# A nanobody against Bifidobacterium asparagine synthase

The target was an asparagine synthase from Bifidobacterium, or possibly a single domain of that protein.

Target sequence: MQTDDTMANTSLKDQISLYPKEGGAIVFVNDTGEYLQINEIGRIILDGLMHGKTVEDCTNEIAEEYRADRQIIVRDTERFLADMGKHVRL

The site was mostly helical, with a short strand and two loops alongside. The strand ran from Leu36 to Asn39. The helices supplied nonpolar side chains such as Ile41, Ile45, Phe80 and Met84 among acidic ones such as Glu40, Asp76 and Asp83. One loop carried Glu22 and Gly23, the other Ala68 and Asp69.

The binder was a 118-residue nanobody with this starting sequence: QWQLVESGGGLVQAGGSLRLSCTASGFIPGLYDTGWYRQTAGNEREWVAFIAVRFYTAYADSVKGRFTISRDNAKNTVYLQMNSLKPEDTAVYYCATIGWNSPMSLSWGQGTPVTVSS

Modelled complex:
Amino acid sequence: MQTDDTMANTSLKDQISLYPKEGGAIVFVNDTGEYLQINEIGRIILDGLMHGKTVEDCTNEIAEEYRADRQIIVRDTERFLADMGKHVRL
Amino acid sequence: QWQLVESGGGLVQAGGSLRLSCTASGFIPGLYDTGWYRQTAGNEREWVAFIAVRFYTAYADSVKGRFTISRDNAKNTVYLQMNSLKPEDTAVYYCATIGWNSPMSLSWGQGTPVTVSS
Repeated sequence: MQTDDTMANTSLKDQISLYPKEGGAIVFVNDTGEYLQINEIGRIILDGLMHGKTVEDCTNEIAEEYRADRQIIVRDTERFLADMGKHVRL
Repeated sequence: QWQLVESGGGLVQAGGSLRLSCTASGFIPGLYDTGWYRQTAGNEREWVAFIAVRFYTAYADSVKGRFTISRDNAKNTVYLQMNSLKPEDTAVYYCATIGWNSPMSLSWGQGTPVTVSS
């Protein structure tokens, strides 16, 4: 069995298309045809997950780059992923 | 515990300048897109200016060239520098943040009043 992160990221990669734009990205949900806007932090997380990073990898990188409290980043990431989970399987 | 506090409003003569501040606590505003909005009595709030996480900025046509939005990540503060003020800029000014997904609800501050006299 591949790791959960690998299987989850392959599944997400099949469910969405990411289109970078200034200030973040557009997410196209393949199955529903929906378009969602996300900011740059949301783009970093989804792009990371689609390329095999774990949520922990993404939050560590964001906390380091922005010199931010990791606990706050984790909290806000969980909220973001909960909202994304209404549209895609995570 | 998410809070936004606007400050820096006041009474100023036309042609003058003010600098508004939007200070965040309980979250890191540099990780969110932030906008300034304004509202006159009896009207809907009107968008004024926007700054993204990567410092992309945009402005309403009515304020372009006069207003500048900026962010100081070390102070968790977003600024609106308002120059060449006009009486029609009189309003209560609000800052708001947008979640990392744009469909998420806005988080608003309490507002700071600005009055521009002739």

Residues are numbered sequentially along each chain, not by an antibody scheme. Each step made one or more replacements in the baseline, the best design up to that point, and was judged against it. All structures and binding effects here were computed, and only experiments could confirm them.

## CDR3 beside the target's Phe80

The first step changed the binder's Asn101 to Leu, and the modelled interaction became much stronger. In CDR3, the asparagine had rested against the target's Ile38 and Phe80. Leucine kept Phe80 and reached Leu36, Asp83 and Met84, while the binder's Leu31 lost contact with the target's Ile62 and Ile73. A largely nonpolar patch probably suited leucine better than an amide, which is costly to bury without hydrogen-bond partners. Leu101 was carried forward.

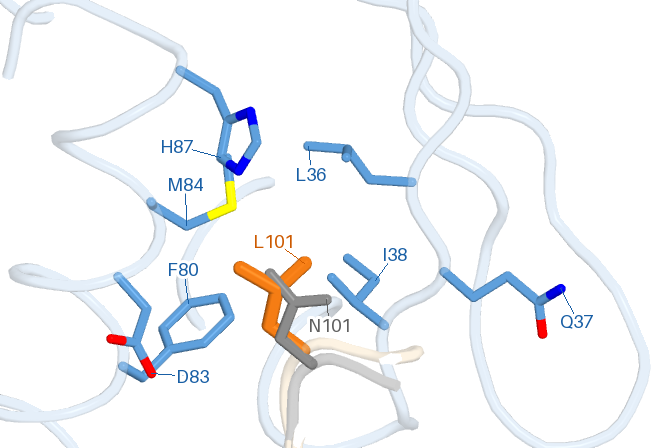
Asn101 to Leu, with the old side chain in gray, the new one in orange, and target residues including Leu36, Ile38, Phe80 and Met84 in blue. The close-ups each come from a single predicted structure, whose polar contacts are dashed; a bond that most other predictions lack is treated as absent in the text.

## The rim of the interface

Changing Ala52 to Leu in the binder's CDR2 left the modelled interaction essentially unchanged. Alanine had only grazed the target's Gly23, and leucine brushed both Glu22 and Gly23. Such light contact apparently added little, and the baseline kept alanine.

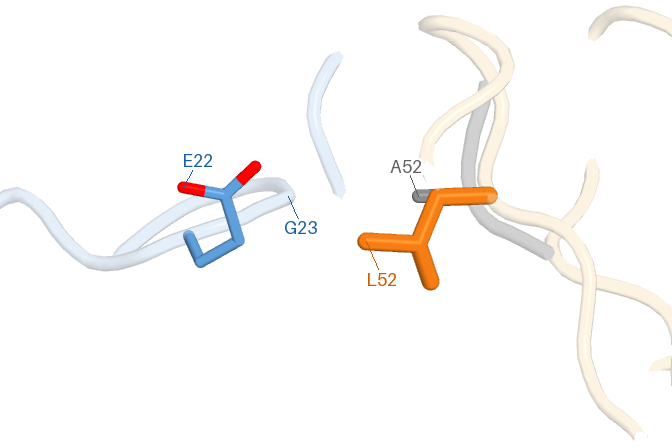
Ala52 to Leu beside the target's Glu22 and Gly23.

The next step combined Pro29 to Ile in CDR1 with Ile98 to Thr in CDR3, and the modelled interface improved. Neither binder position touched the target consistently before or after, so the contacts did not explain the gain. An effect on loop shape or flexibility was possible, but neither replacement could be credited separately. Both entered the baseline.

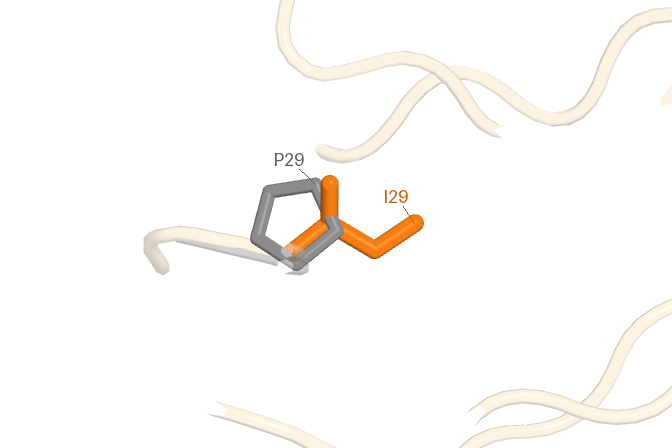
Pro29 to Ile, with no target residue near enough to be drawn.

With Ile28 to Lys in CDR1 and Met104 to Asp in CDR3, the modelled interface deteriorated sharply. Ile28 had lain against the target's Ala68 and Ile72, and Met104 had just reached its Asp83. The variant could not be placed reliably on the target, so its contacts were unknown. A charge on a nonpolar patch and an acid next to another acid were both plausible liabilities. Neither was kept.

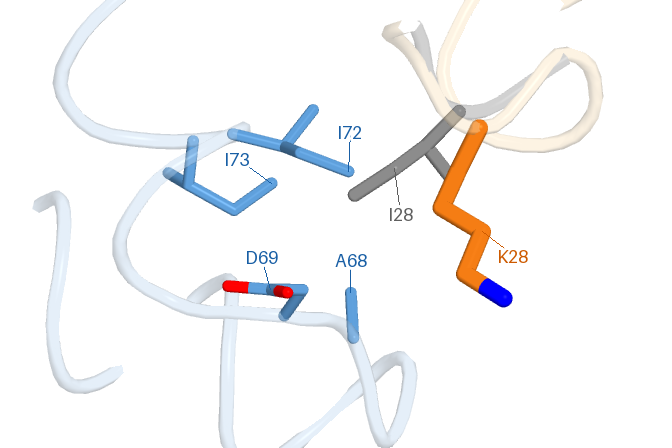
Ile28 to Lys near the target's Ala68, Asp69, Ile72 and Ile73.

## The pocket between the helices

Replacing the binder's Trp100 with Tyr weakened the modelled interaction. This CDR3 tryptophan had sat among the target's Asn39, Ile41, Ile45, Asp76, Thr77 and Phe80, with a main-chain hydrogen bond to the backbone of Asn39. Tyrosine preserved all of this except the Thr77 contact, and the binder's Leu31 regained the target's Ile73. The smaller ring probably filled the pocket less completely than the indole, so tryptophan stayed.

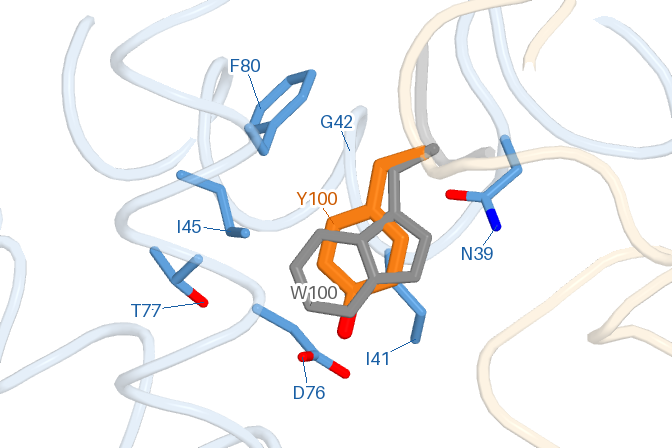
Trp100 to Tyr among target residues including Asn39, Ile41, Ile45, Thr77 and Phe80.

Tyr56 to Lys in CDR2, together with Trp100 to Phe, made the modelled interaction much weaker. Lys56 stayed against the target's Glu22, as tyrosine had, and added a salt bridge to it. Phe100 held the backbone hydrogen bond but lost the target's Thr77, while the binder's Leu31 again picked up Ile73. An underfilled pocket seemed the likelier cause, though the two replacements were not separated. The salt bridge did not rescue the pair, which was dropped.

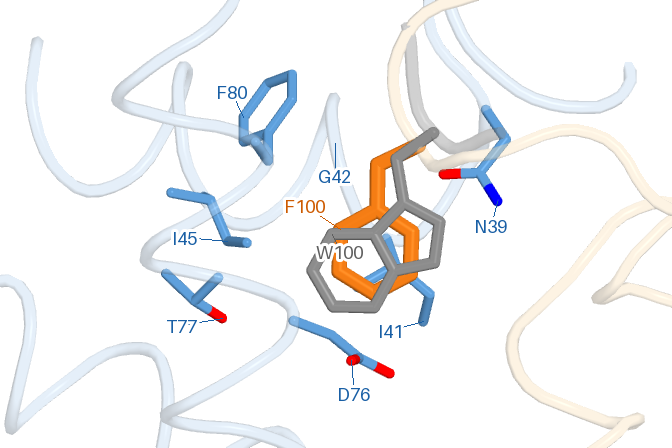
Trp100 to Phe with the target's Ile41, Ile45, Asp76, Thr77 and Phe80.

## The target's strand and the Glu22 loop

A three-part step, Asp33 to Thr, Ala52 to Leu and Leu101 to Gln, caused a large deterioration of the modelled interface. No dependable binding arrangement emerged. In the baseline, Asp33 of CDR1 had lightly touched the target's Gly23 and Asn39, Ala52 had grazed Gly23, and Leu101 had covered Leu36, Ile38, Phe80, Asp83 and Met84. Returning an amide to that patch may have undone the earlier gain, although losing Asp33 could also have mattered. The baseline stood.

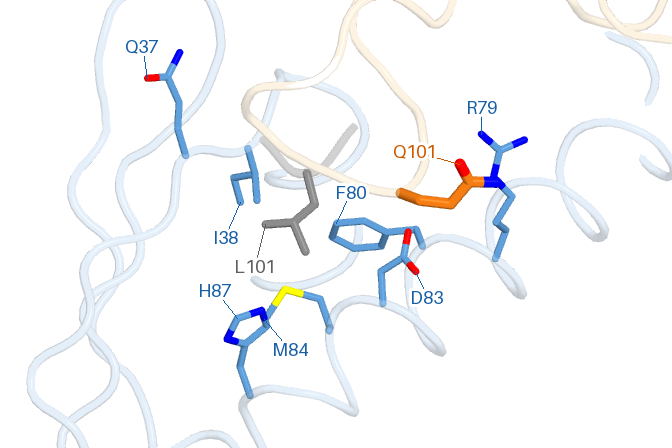
Leu101 to Gln, overlaid on the earlier design's pose, near the target's Ile38, Phe80, Asp83 and Met84.

Ala52 to Leu, Phe55 to Gly and Ser102 to Asp came next, and the modelled interaction grew stronger. Leu52 now settled against the target's Glu22 and Gly23, while position 55, also in CDR2, made no lasting contact with either side chain. In CDR3, Asp102 kept serine's backbone-to-backbone hydrogen bond with the target's Gln37 but no longer packed against that residue. Because Leu52 alone had made no difference earlier, the gain probably needed other changes; glycine might, for instance, have let CDR2 sit differently. All three were carried forward.

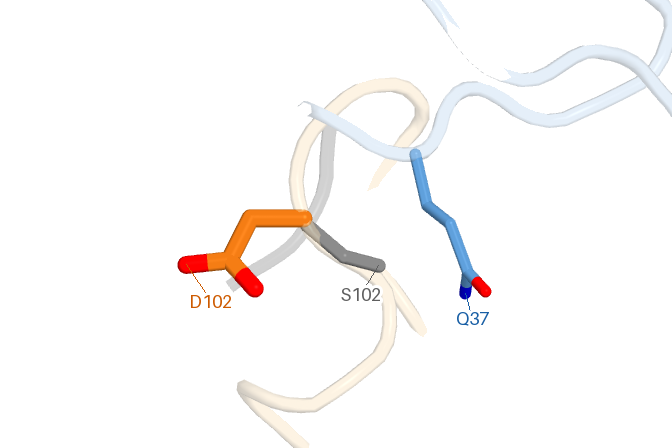
Ser102 to Asp beside the target's Gln37.

## The helical face and its flanks

When the binder's Leu31 went to Phe and Leu101 to Tyr, the modelled interface deteriorated badly. In CDR1, Phe31 retained the backbone hydrogen bond to the target's Asn39 and the contacts with Ile41 and Tyr66, adding Ile62, Ala68 and Ile73. Tyr101 gave up the target's Ile38 but gained contact and a hydrogen bond with His87. The contacts did not account for so large a loss, though the rings may have crowded spaces that fitted leucine. Both leucines remained.

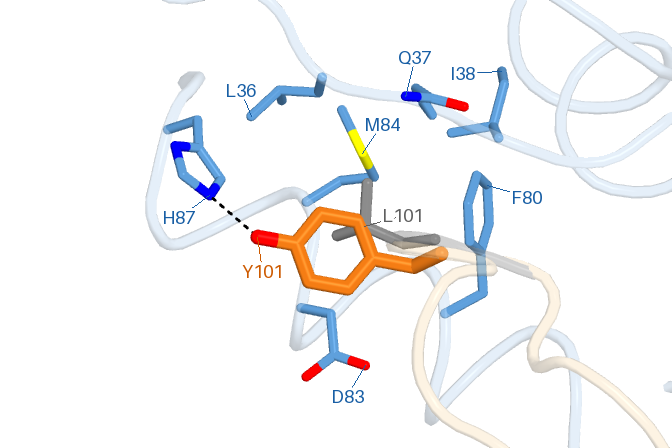
Leu101 to Tyr among the target's Leu36, Ile38, Phe80, Met84 and His87.

Combining Ile28 to Ala, Tyr56 to Lys and Trp100 to Tyr gave a weaker modelled interaction. Ala28 scarcely reached the target's Ala68 and Ile72, and Tyr100 again missed Thr77. Lys56 formed its salt bridge to the target's Glu22, the binder's Arg54 gained one to Glu40, and its Leu31 touched Ile73. These additions apparently failed to make up for the lost packing, and the variant was set aside.

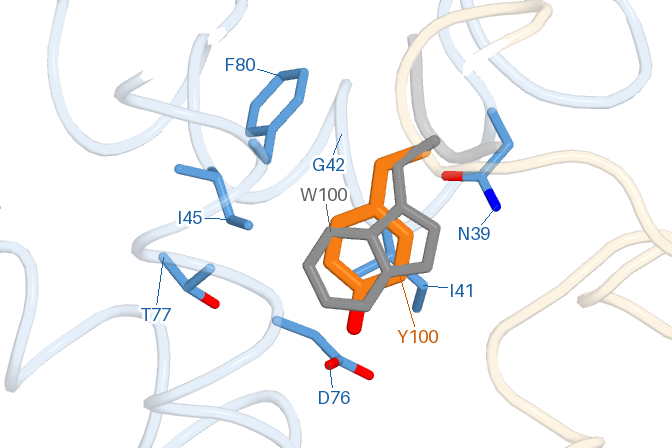
Trp100 to Tyr with the target's Asn39, Ile41, Asp76, Thr77 and Phe80.

After Leu52 to Asn, Arg54 to Lys and Trp100 to Phe, the modelled interaction was far weaker. Asn52 only skimmed the target's Glu22 and Gly23, where leucine had packed, whereas Lys54 lay against Glu40 as arginine had. Phe100 once more lacked the Thr77 contact. Looser packing at the loop, in the pocket or at both could have been responsible. Nothing was retained.

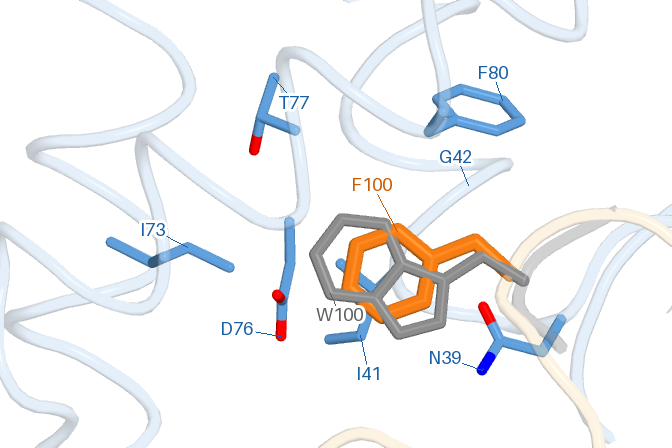
Trp100 to Phe near the target's Ile41, Ile73, Asp76, Thr77 and Phe80.

Pairing Leu52 to Tyr with Trp100 to Phe also made the modelled interface deteriorate greatly, leaving the baseline as it was. Tyr52 held the target's Gly23 but not Glu22, and Phe100 fell short of Thr77. Every variant carrying Phe100 had fared very poorly, which cast suspicion on it, although it was never tested alone.

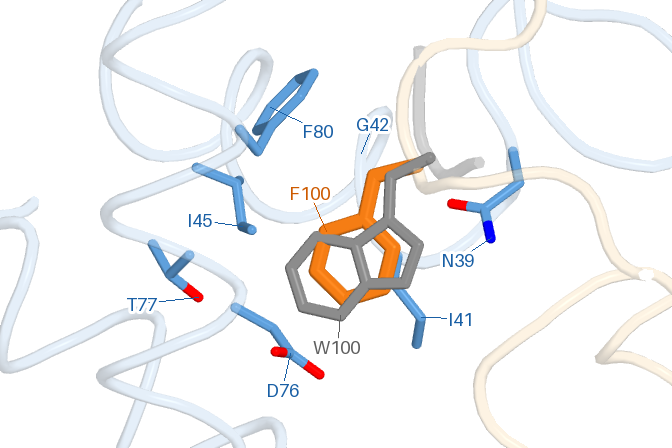
Trp100 to Phe amid the target's Asn39, Ile41, Ile45, Thr77 and Phe80.

## CDR1 and the neighbouring CDR3 residues

The step that changed Ile28 to Met, Asp33 to Gln and Tyr56 to His weakened the modelled interaction severely. Ile28 had contacted the target's Ala68 and Ile72, Asp33 had brushed Gly23 and Asn39, and Tyr56 had leaned on Glu22. With no trustworthy placement for the variant, the loss could not be traced to any one replacement, and all were discarded.

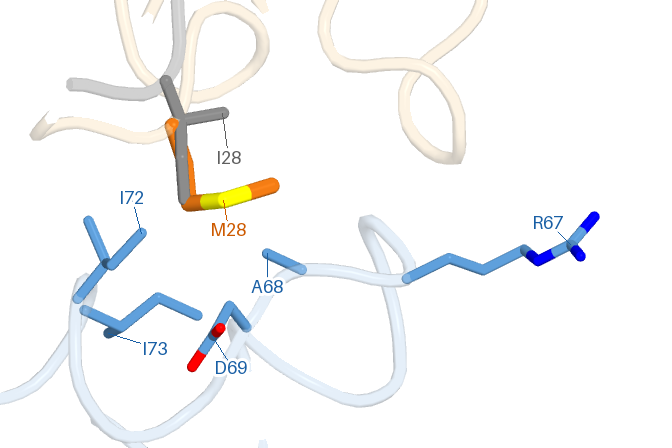
Ile28 to Met beside the target's Arg67, Ala68, Asp69, Ile72 and Ile73.

On its own, Trp100 to Ser left the modelled interaction much weaker. The nanobody no longer had a well-defined position on the target. Serine could in principle make the same backbone hydrogen bond, but it is far too small to span the target's Ile41, Ile45, Thr77 and Phe80. This suggested that the indole itself anchored the interface, and Trp100 stayed.

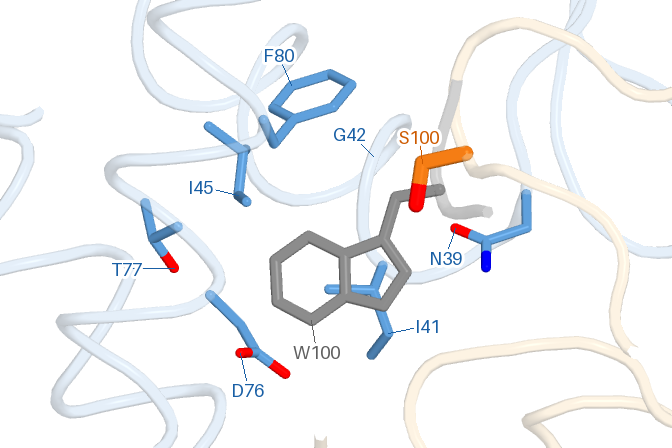
Trp100 to Ser with the target's Ile41, Ile45, Asp76, Thr77 and Phe80.

Leu31 to Lys with Asp33 to Ser produced a steep deterioration of the modelled interface, again without a reliable bound structure. Leu31 had nestled against the target's Ile41 and Tyr66, where a lysine's charge would probably be hard to accommodate. Asp33 had made only glancing contacts, yet every variant that replaced it lost a clear placement, always alongside other replacements. The baseline kept both residues.

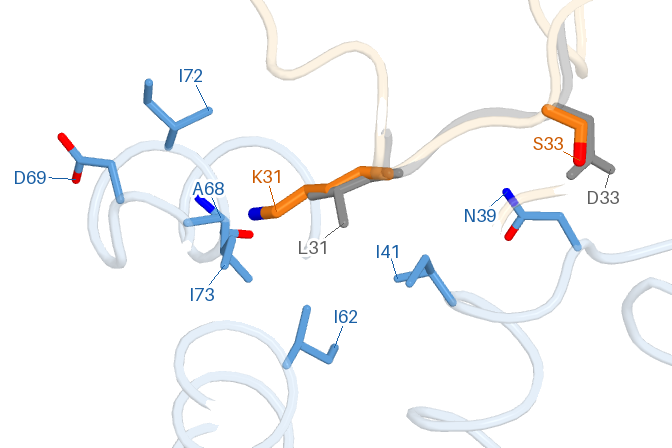
Leu31 to Lys and Asp33 to Ser, overlaid on the earlier design's pose, with target residues including Asn39, Ile41, Ile62 and Ile73.

With Ile28 to Ser and Gly99 to His, the modelled interaction weakened. Ser28 traded firm contact with the target's Ala68 and Ile72 for a light touch on Ala68 and Asp69. His99 in CDR3, like glycine, hardly met Asn39. Elsewhere, the binder's Leu31 gained the target's Ile62 and Ile73, and its Arg54 formed a salt bridge with Glu40. Lost nonpolar packing at position 28 was a reasonable explanation, as was strain from replacing a loop glycine. The pair was not adopted.

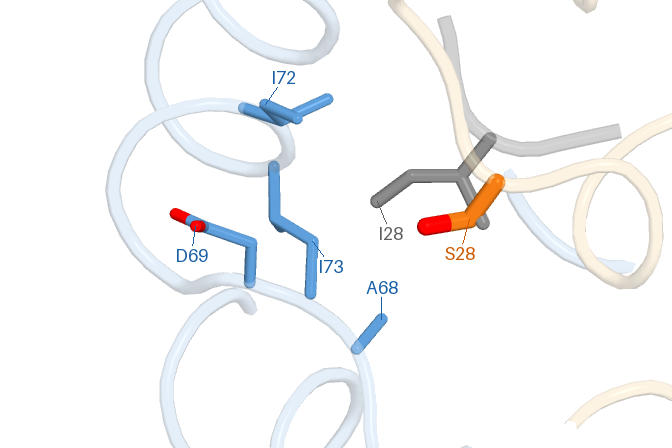
Ile28 to Ser near the target's Ala68, Asp69, Ile72 and Ile73.

## The whole interface

The best design carried Pro29 to Ile, Ala52 to Leu, Phe55 to Gly, Ile98 to Thr, Asn101 to Leu and Ser102 to Asp. Its modelled interaction was much stronger than the starting design's, and its interface was predicted with confidence.

Final sequence: QWQLVESGGGLVQAGGSLRLSCTASGFIIGLYDTGWYRQTAGNEREWVAFILVRGYTAYADSVKGRFTISRDNAKNTVYLQMNSLKPEDTAVYYCATTGWLDPMSLSWGQGTPVTVSS

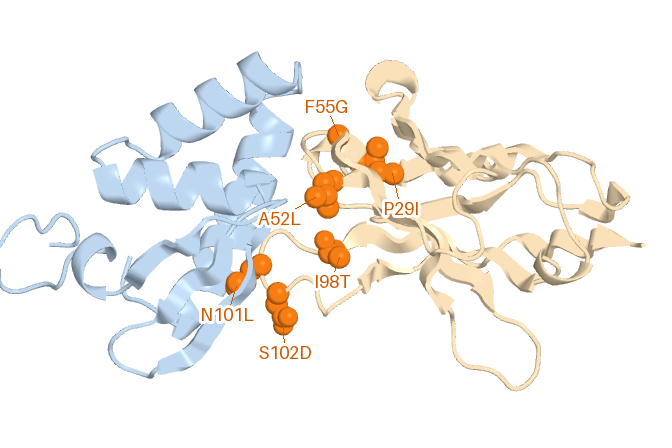
The final complex, with the target in pale blue, the binder in pale orange and side chains that differ from the start as orange spheres.

The predictions favored a nonpolar core built on CDR3: tryptophan at binder position 100, filling the pocket as far as the target's Thr77, and leucine at 101, covering the patch around Phe80 and Met84. Single replacements supported both preferences. Backbone hydrogen bonds from binder positions 31, 100 and 102 tied this core to the target's Asn39 and Gln37.

On the less direct evidence of combined replacements, the predictions also favored aliphatic side chains at the binder's Ile28 and Leu31, retention of Asp33, and Leu52 in company with Gly55 and Asp102. They argued against shrinking Trp100, putting polar or charged groups at 28, 31 or 101, and enlarging Leu31 and Leu101 together into aromatics. Extra salt bridges at the rim never rescued a variant that had lost nonpolar packing.